Designing a helical minibinder against a Verrucomicrobiales enzyme

The surface covered by the binder is a patch of helices, rich in aromatic and aliphatic side chains and bordered by loops that carry charged and polar groups. It belongs to a putative gamma-glutamylcyclotransferase from Verrucomicrobiales, and the sequence used may be just one domain of that protein.

Target sequence: MHHSDQLFTYGTLTFNEVMFHLIGRQVFSEKAIVRGYSSFILKGKNFPGLRINKTNSLTKGVLYTGLKDSDWEILDQFEDSFYQREVLSIKLEDGSTREAFTYVIRSENYSILSQHEWNSDYFEEKFLDSYLNMILGFNKN

Starting binder, 92 residues: MDSIDELMSQLDDAKKEVRALIERAAEDDLDDDTREAMESLLNFLKRFEQFVDEAEGRSRDEETKRRLRVIAFIAGQLAWELQFILEELDDQ

This is the structural model for those sequences.
Amino acid sequence: MHHSDQLFTYGTLTFNEVMFHLIGRQVFSEKAIVRGYSSFILKGKNFPGLRINKTNSLTKGVLYTGLKDSDWEILDQFEDSFYQREVLSIKLEDGSTREAFTYVIRSENYSILSQHEWNSDYFEEKFLDSYLNMILGFNKN
Amino acid sequence: MDSIDELMSQLDDAKKEVRALIERAAEDDLDDDTREAMESLLNFLKRFEQFVDEAEGRSRDEETKRRLRVIAFIAGQLAWELQFILEELDDQ
């Protein structure tokens, strides 16, 4: 029930500016991790998918809180059909645990994942500015 | 409403074509026909995104503006996917 307004992100939406432009407003965010899952780059693409993996696997991301019903329509439209929305147990830096929706790769689509783990710091350094320019177009929000 | 549904349909068609072109590039060495198709679709998506952004700016309905913003955002994401792979292939 409480997870209905919470989203754990691990890819391009971890960047608040990207989320802001998609949703159209600032959404409260905090650093978070999920255990037992790994995030891999999709073959031929520069963004990731999350899948269940070994119990000691760890994926860093961002927990967004306070999403509205209309935001989920946006998120479902933005995410490809390769993903499904699941409720995962998310750990915050203070050690507390939250349940949150997360877009994970459907098990029948695991073959689209490469062997390369996603690295948000690397994407931020190398690609984020050009990515934002492309998704902003001429709007210059 | 009908114009937004048409834009969404064009976006969905573009998404399917992007997926198909990326799969062809991954399975075979990029040939000239596939590269030209990617470049053509990239140019279409950039113009499409600009058109949708302008329509969003002209709309006075907040729900319509929100839907158009999302369509433009996704078009930009698809353009990014094509540009990324075209640049990666040029670096090889």

All structures and effects here come from comparing computed models, and none is measured. Each design is made from the best one so far, called the reference, and is judged against it. Edits always refer to the binder, whose third helix supplies most of the starting interface.

1. The first design carries Q77H. In helix 3, binder Q77 lies against target F78 and Y131 and hydrogen-bonds to Y131. The edit is favored by the calculation, and this design becomes the reference. Histidine keeps those interactions and also reaches target F47, while binder W80 gains a hydrogen bond to target S130. A flat ring with polar nitrogens probably suits this aromatic site because it can pack and hydrogen-bond at once.

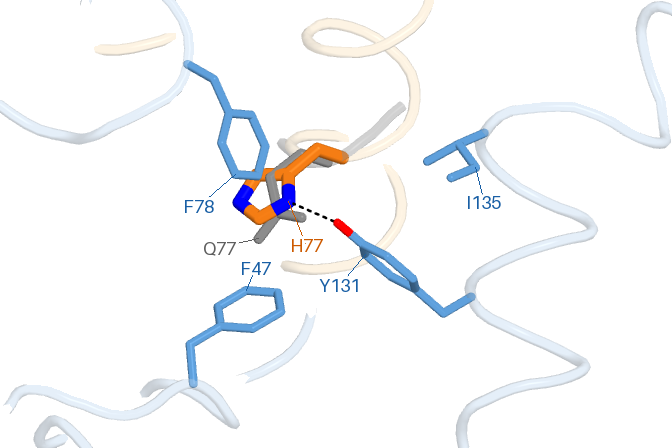
Q77H among target F47, F78, Y131 and I135, with the old side chain gray, the new one orange and target residues blue. Here and below, any dashes link polar atoms that lie close in one sampled model; the description keeps to bonds found in a majority of the models.

2. R69M/F73R changes two helix 3 residues. Binder R69 hydrogen-bonds to the target backbone at H21, L22 and I23, and binder F73 sits among target H21, L22, F78 and I135. The design comes out far behind in the prediction. Methionine cannot replace those hydrogen bonds and only grazes the target. The new arginine finds backbone partners at target H21 and I135, but loses F78 and brings charge into nonpolar surroundings. Either edit could be responsible, or both.

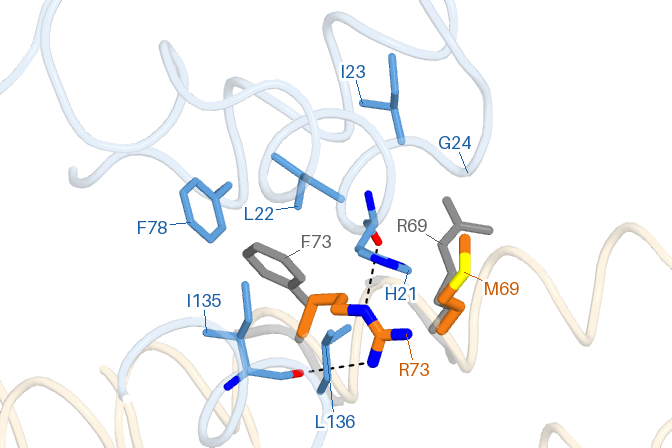
R69M/F73R beside target H21, L22, I23, F78 and I135.

3. A79K lengthens a small helix 3 residue that touches target M134. The calculation finds little difference, so the reference stays. Lysine also touches M134, and its charged tip gains no partner, which suggests that the position has room but offers no reward for filling it this way.

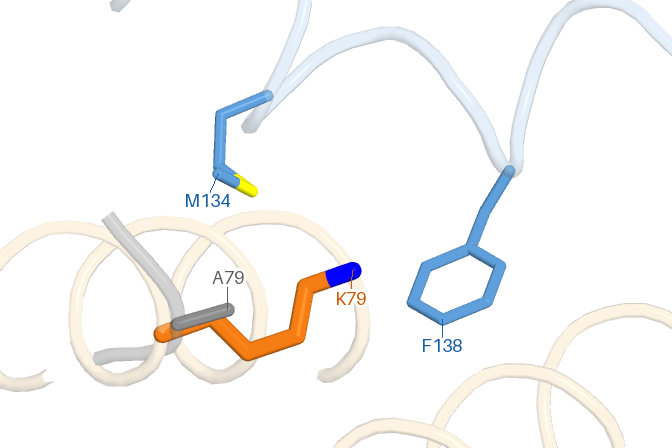
A79K near target M134 and F138.

4. In helix 2, E49I replaces a glutamate that rests against target F138 in the reference. The prediction is essentially unchanged. Isoleucine makes no lasting contact with the target, so the glutamate's contact seems to contribute little.

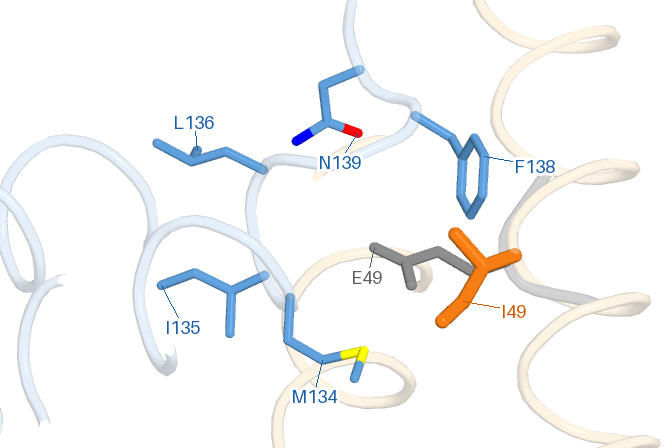
E49I with target residues M134, I135, L136, F138 and N139.

5. K46E reverses a charge in helix 2, where binder K46 leans on target M134 and F138. This design comes out level with the reference. Glutamate only brushes M134, while binder E49 picks up a hydrogen bond to the backbone of target G137. Neither sign of charge appears to be preferred here.

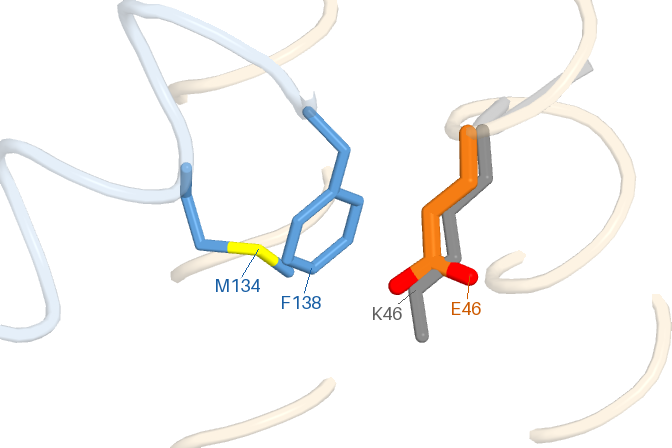
K46E next to target M134 and F138.

6. Next is E81Q/F84Y, toward the end of helix 3. Binder E81 forms a salt bridge with target K45 and touches F47, while binder F84 lies against target N46 and F127. The pair is neither favored nor disfavored. Glutamine gives up the salt bridge but stays against F47, and tyrosine keeps the phenylalanine's partners. The salt bridge therefore looks dispensable, at least in this combination.

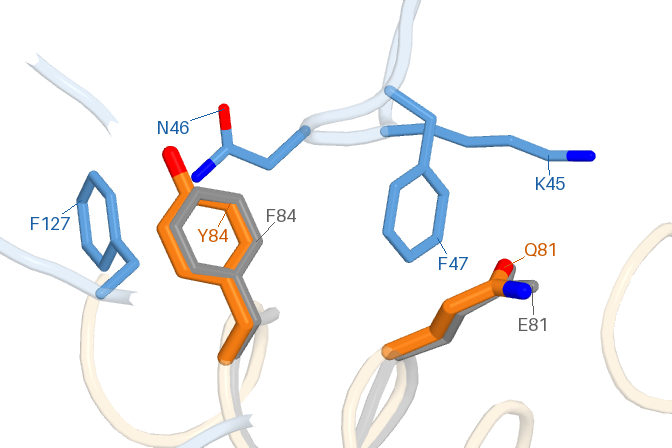
E81Q/F84Y with target K45, N46, F47 and F127.

7. D53Q alters a helix 2 aspartate that touches target N139. The design comes out ahead in the prediction and becomes the reference, now carrying D53Q/Q77H. Glutamine hydrogen-bonds to the backbone of target L136. Its longer, neutral amide can donate a hydrogen bond, which aspartate ordinarily cannot, but the gain may equally come from removing a negative charge beside the target's backbone.

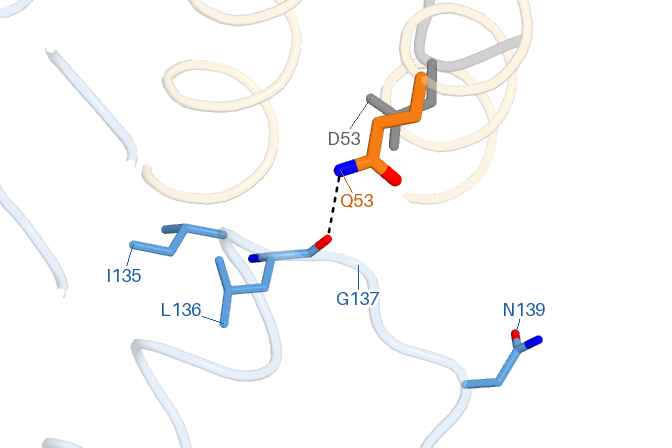
D53Q beside target I135, L136, G137 and N139.

8. F84Q puts a polar side chain in place of the binder ring that meets target N46 and F127. The calculation rates the two designs about equally. Glutamine retains F127 and lets go of N46, so an aromatic ring seems optional at this end of the helix.

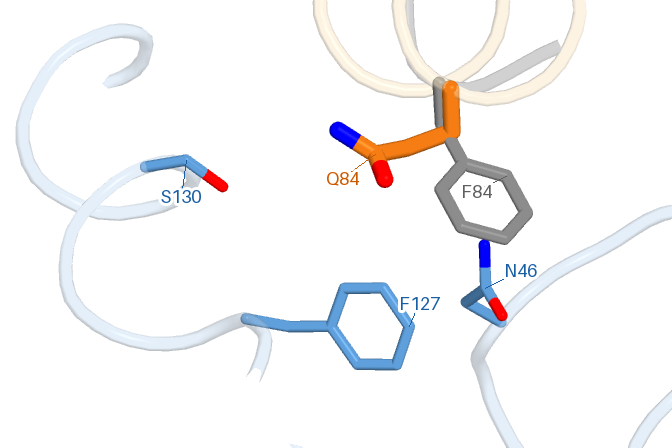
F84Q near target N46, F127 and S130.

9. E81V replaces the binder glutamate that pairs with target K45 and touches F47. It is disfavored by the calculation. Valine still meets F47 but forms no salt bridge. That loss alone is a poor explanation, since glutamine gives up the same bridge in design 6 without a net cost. More likely, a longer polar side chain suits this spot, whereas valine is short, nonpolar and less comfortable in a helix.

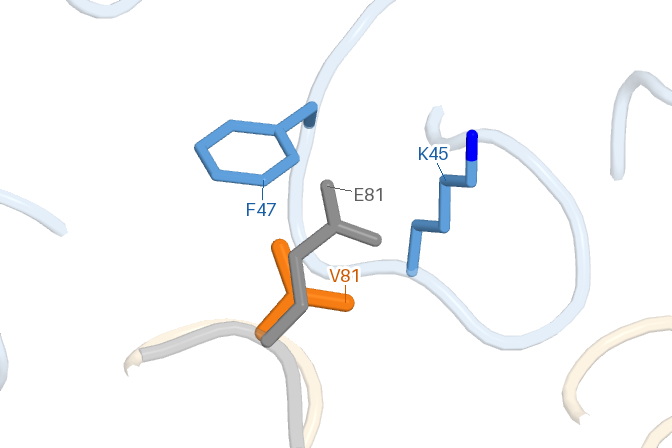
E81V facing target K45 and F47.

10. I22V/A25Y edits helix 1, where binder I22 touches target G44 and binder A25 has no persistent contact. The calculation favors the pair, and both edits join D53Q/Q77H in the reference. Valine meets target G44 and K45, tyrosine lies against G44, and binder A26 now reaches target K43. Glycine leaves the loop's backbone exposed, so this mix of smaller and larger side chains may cover it more closely. Neither edit is tested alone, so the credit stays with the pair.

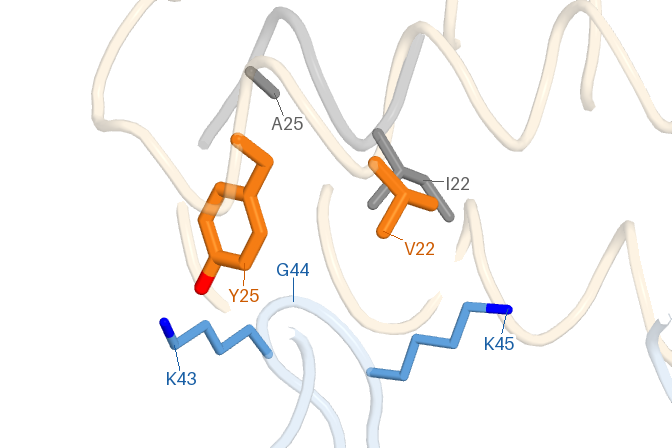
I22V/A25Y along the target loop of K43, G44 and K45.

11. F73Y adds a hydroxyl to the binder ring surrounded by target V18, H21, L22, F78 and I135. The design comes out behind in the prediction. Tyrosine keeps most of these neighbors, but loses V18 and gains no hydrogen bond. The likely cost is a polar group placed in a largely nonpolar pocket with no partner.

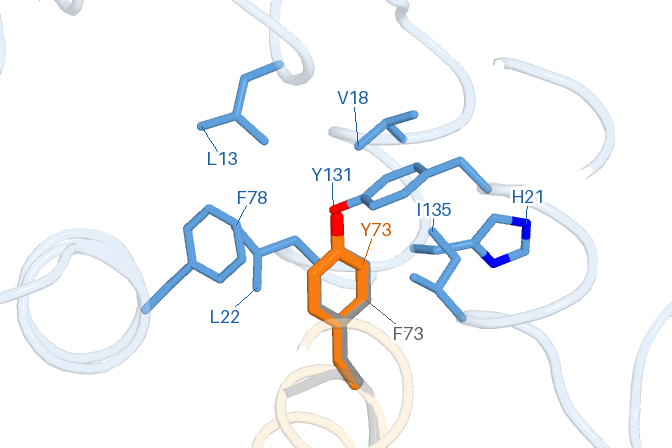
F73Y among target V18, H21, L22, F78 and I135.

12. F73V/W80F shrinks two aromatic residues of helix 3. Binder F73 occupies the pocket just described, and binder W80 contacts target N46, F47, F123, F127, Y131 and M134 while hydrogen-bonding to S130. The prediction shows no clear change. Valine reaches only target L22 and F78, and the new phenylalanine keeps most of the tryptophan's neighbors, without N46 or the hydrogen bond. Taken with designs 2 and 11, this suggests that nonpolar character matters more than size at binder position 73.

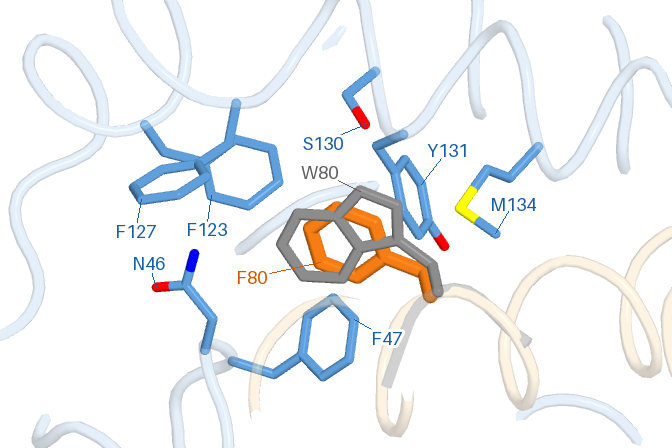
The W80F edit with target F47, F123, F127, S130, Y131 and M134.

13. W80F now appears alone, replacing the binder tryptophan that spans the target's aromatic cluster and bonds to S130. It comes out even with the reference. Phenylalanine still lies against target F47, F123, F127, S130, Y131 and M134. Covering this cluster probably matters more than the hydrogen bond, and the result makes it unlikely that W80F hides a large cost of F73V in design 12.

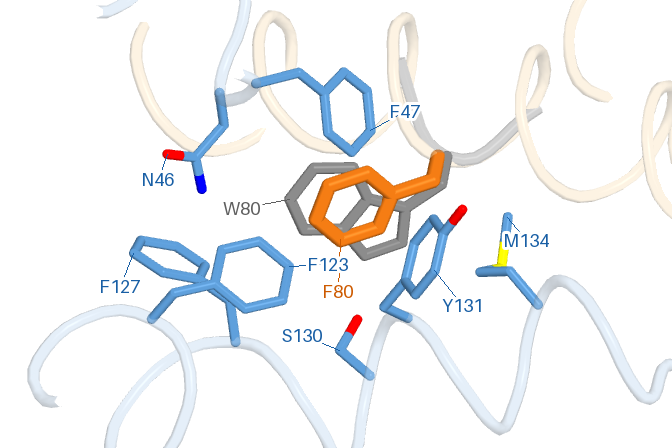
W80F within the cluster of target F47, F123, F127 and Y131.

14. K46E/Q53I returns to helix 2, where binder K46 touches target M134 and binder Q53 bonds to the backbone of target L136. The calculation has no clear preference. Glutamate shifts toward target K140, and isoleucine only skims target L136 and G137. With the hydrogen bond gone at no evident cost, the gain in design 7 may owe more to removing aspartate, although the accompanying edit leaves that uncertain.

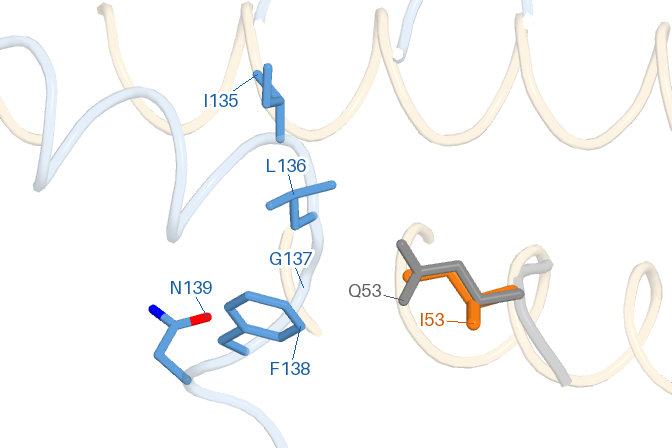
The Q53I edit beside target I135, L136, G137 and N139.

15. F84Y, this time by itself, changes the binder ring lying against target N46 and F127. The result is a tie in the prediction. Tyrosine keeps both neighbors, and its hydroxyl adds no bond to the target. The same addition is costly at binder position 73, so position 84 is presumably more open to solvent.

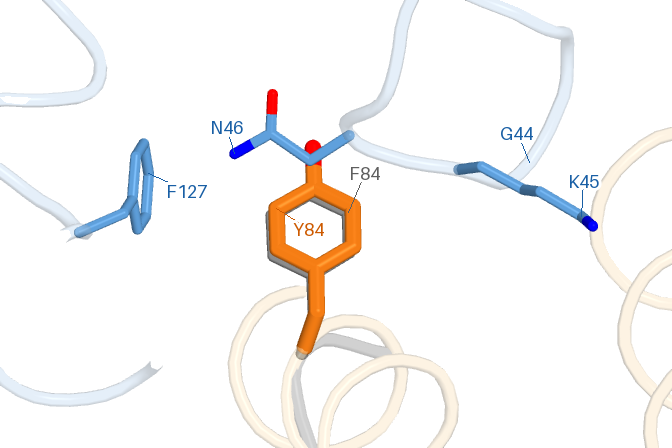
F84Y with target G44, K45, N46 and F127.

16. R19V/W80F combines edits in helices 1 and 3. Binder R19 forms a salt bridge with target D80, and binder W80 covers the aromatic cluster. The design is rated much like the reference. Valine loses touch with the target, while phenylalanine sits as it does in design 13. Binder K15 takes over the salt bridge to target D80, which may mask the loss of arginine, though binder E81 also comes close to that like charge.

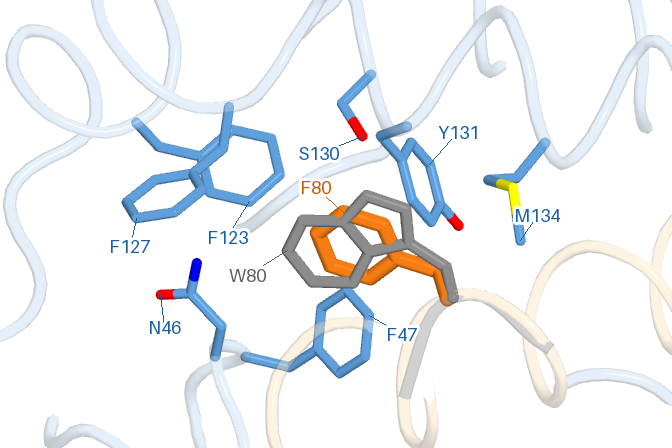
The W80F edit surrounded by target F47, F123, F127, Y131 and M134.

17. H77Q restores the starting residue where binder H77 contacts target F47, F78 and Y131 and hydrogen-bonds to Y131. The calculation disfavors the reversal, in agreement with design 1. Glutamine now has the same partners, F47 included, so the contacts alone do not explain the difference. The rigid ring may simply fit among aromatic neighbors better than a flexible amide.

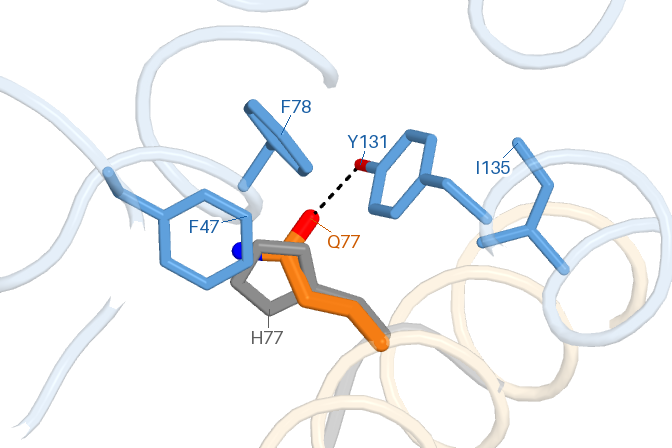
H77Q among target F47, F78, Y131 and I135.

18. Q50M changes a helix 2 glutamine that has no stable contact with the target. The prediction hardly moves, and the edit is not kept. Methionine does reach target F138, but as in design 4, touching this residue seems to count for little.

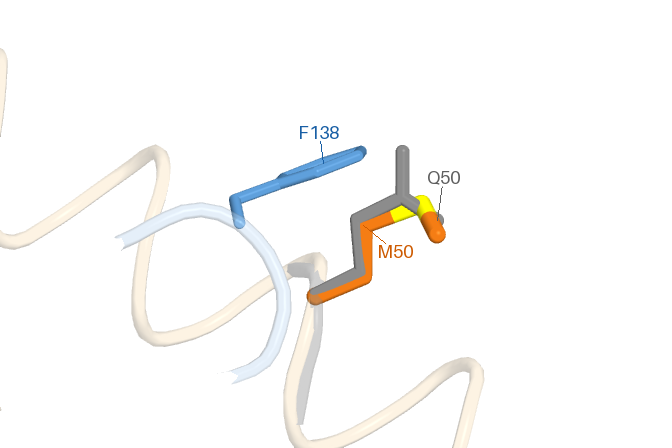
Q50M next to target F138.

19. V70W enlarges a helix 3 valine that rests on target I74. The design falls far behind in the prediction. Tryptophan touches target I74 and Q77, but the adjacent binder R69 loses its hydrogen bonds to the backbone of target H21, L22 and I23. The bulky ring probably pushes this part of the helix out of place. Both large setbacks, here and in design 2, involve losing these bonds.

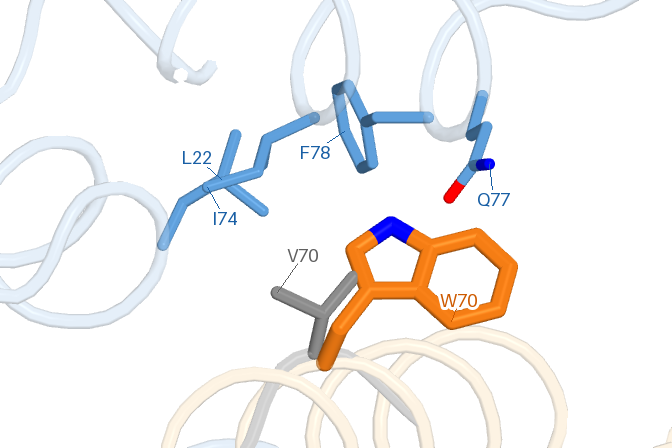
V70W near target L22, I74, Q77 and F78.

The best design overall is design 10, which carries I22V/A25Y/D53Q/Q77H. It comes out far ahead of the starting binder in the prediction, and its interface is modelled with confidence.

Final sequence: MDSIDELMSQLDDAKKEVRALVERYAEDDLDDDTREAMESLLNFLKRFEQFVQEAEGRSRDEETKRRLRVIAFIAGHLAWELQFILEELDDQ

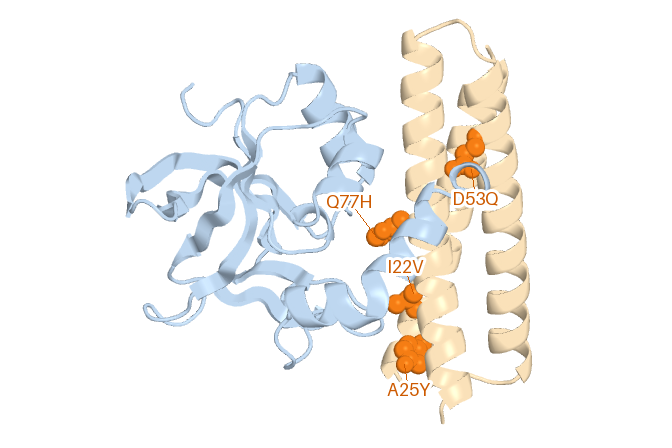
The final complex, with the target pale blue, the binder pale orange and the side chains that differ from the start shown as orange spheres.

The predictions favor a binder whose third helix carries the interface. At binder position 73 they favor a nonpolar side chain against target L22 and F78, and at 77 histidine over glutamine among target F47, F78 and Y131. At binder position 80, either tryptophan or phenylalanine serves to cover target F123, F127, Y131 and M134. Binder R69 appears to anchor the helix to the target backbone from H21 to I23, with a compact neighbor such as valine at 70.

Around this core, the calculation favors binder V22 and Y25 together against the target's K43 to K45 loop, glutamine over aspartate at binder position 53, and a longer polar residue at 81. Binder positions 46, 49, 50, 79 and 84 tolerate the replacements tried, without gain. The things to avoid are a hydroxyl and probably a charge at binder position 73, great bulk at 70, valine at 81, and edits that break the hold of binder R69 on the target backbone.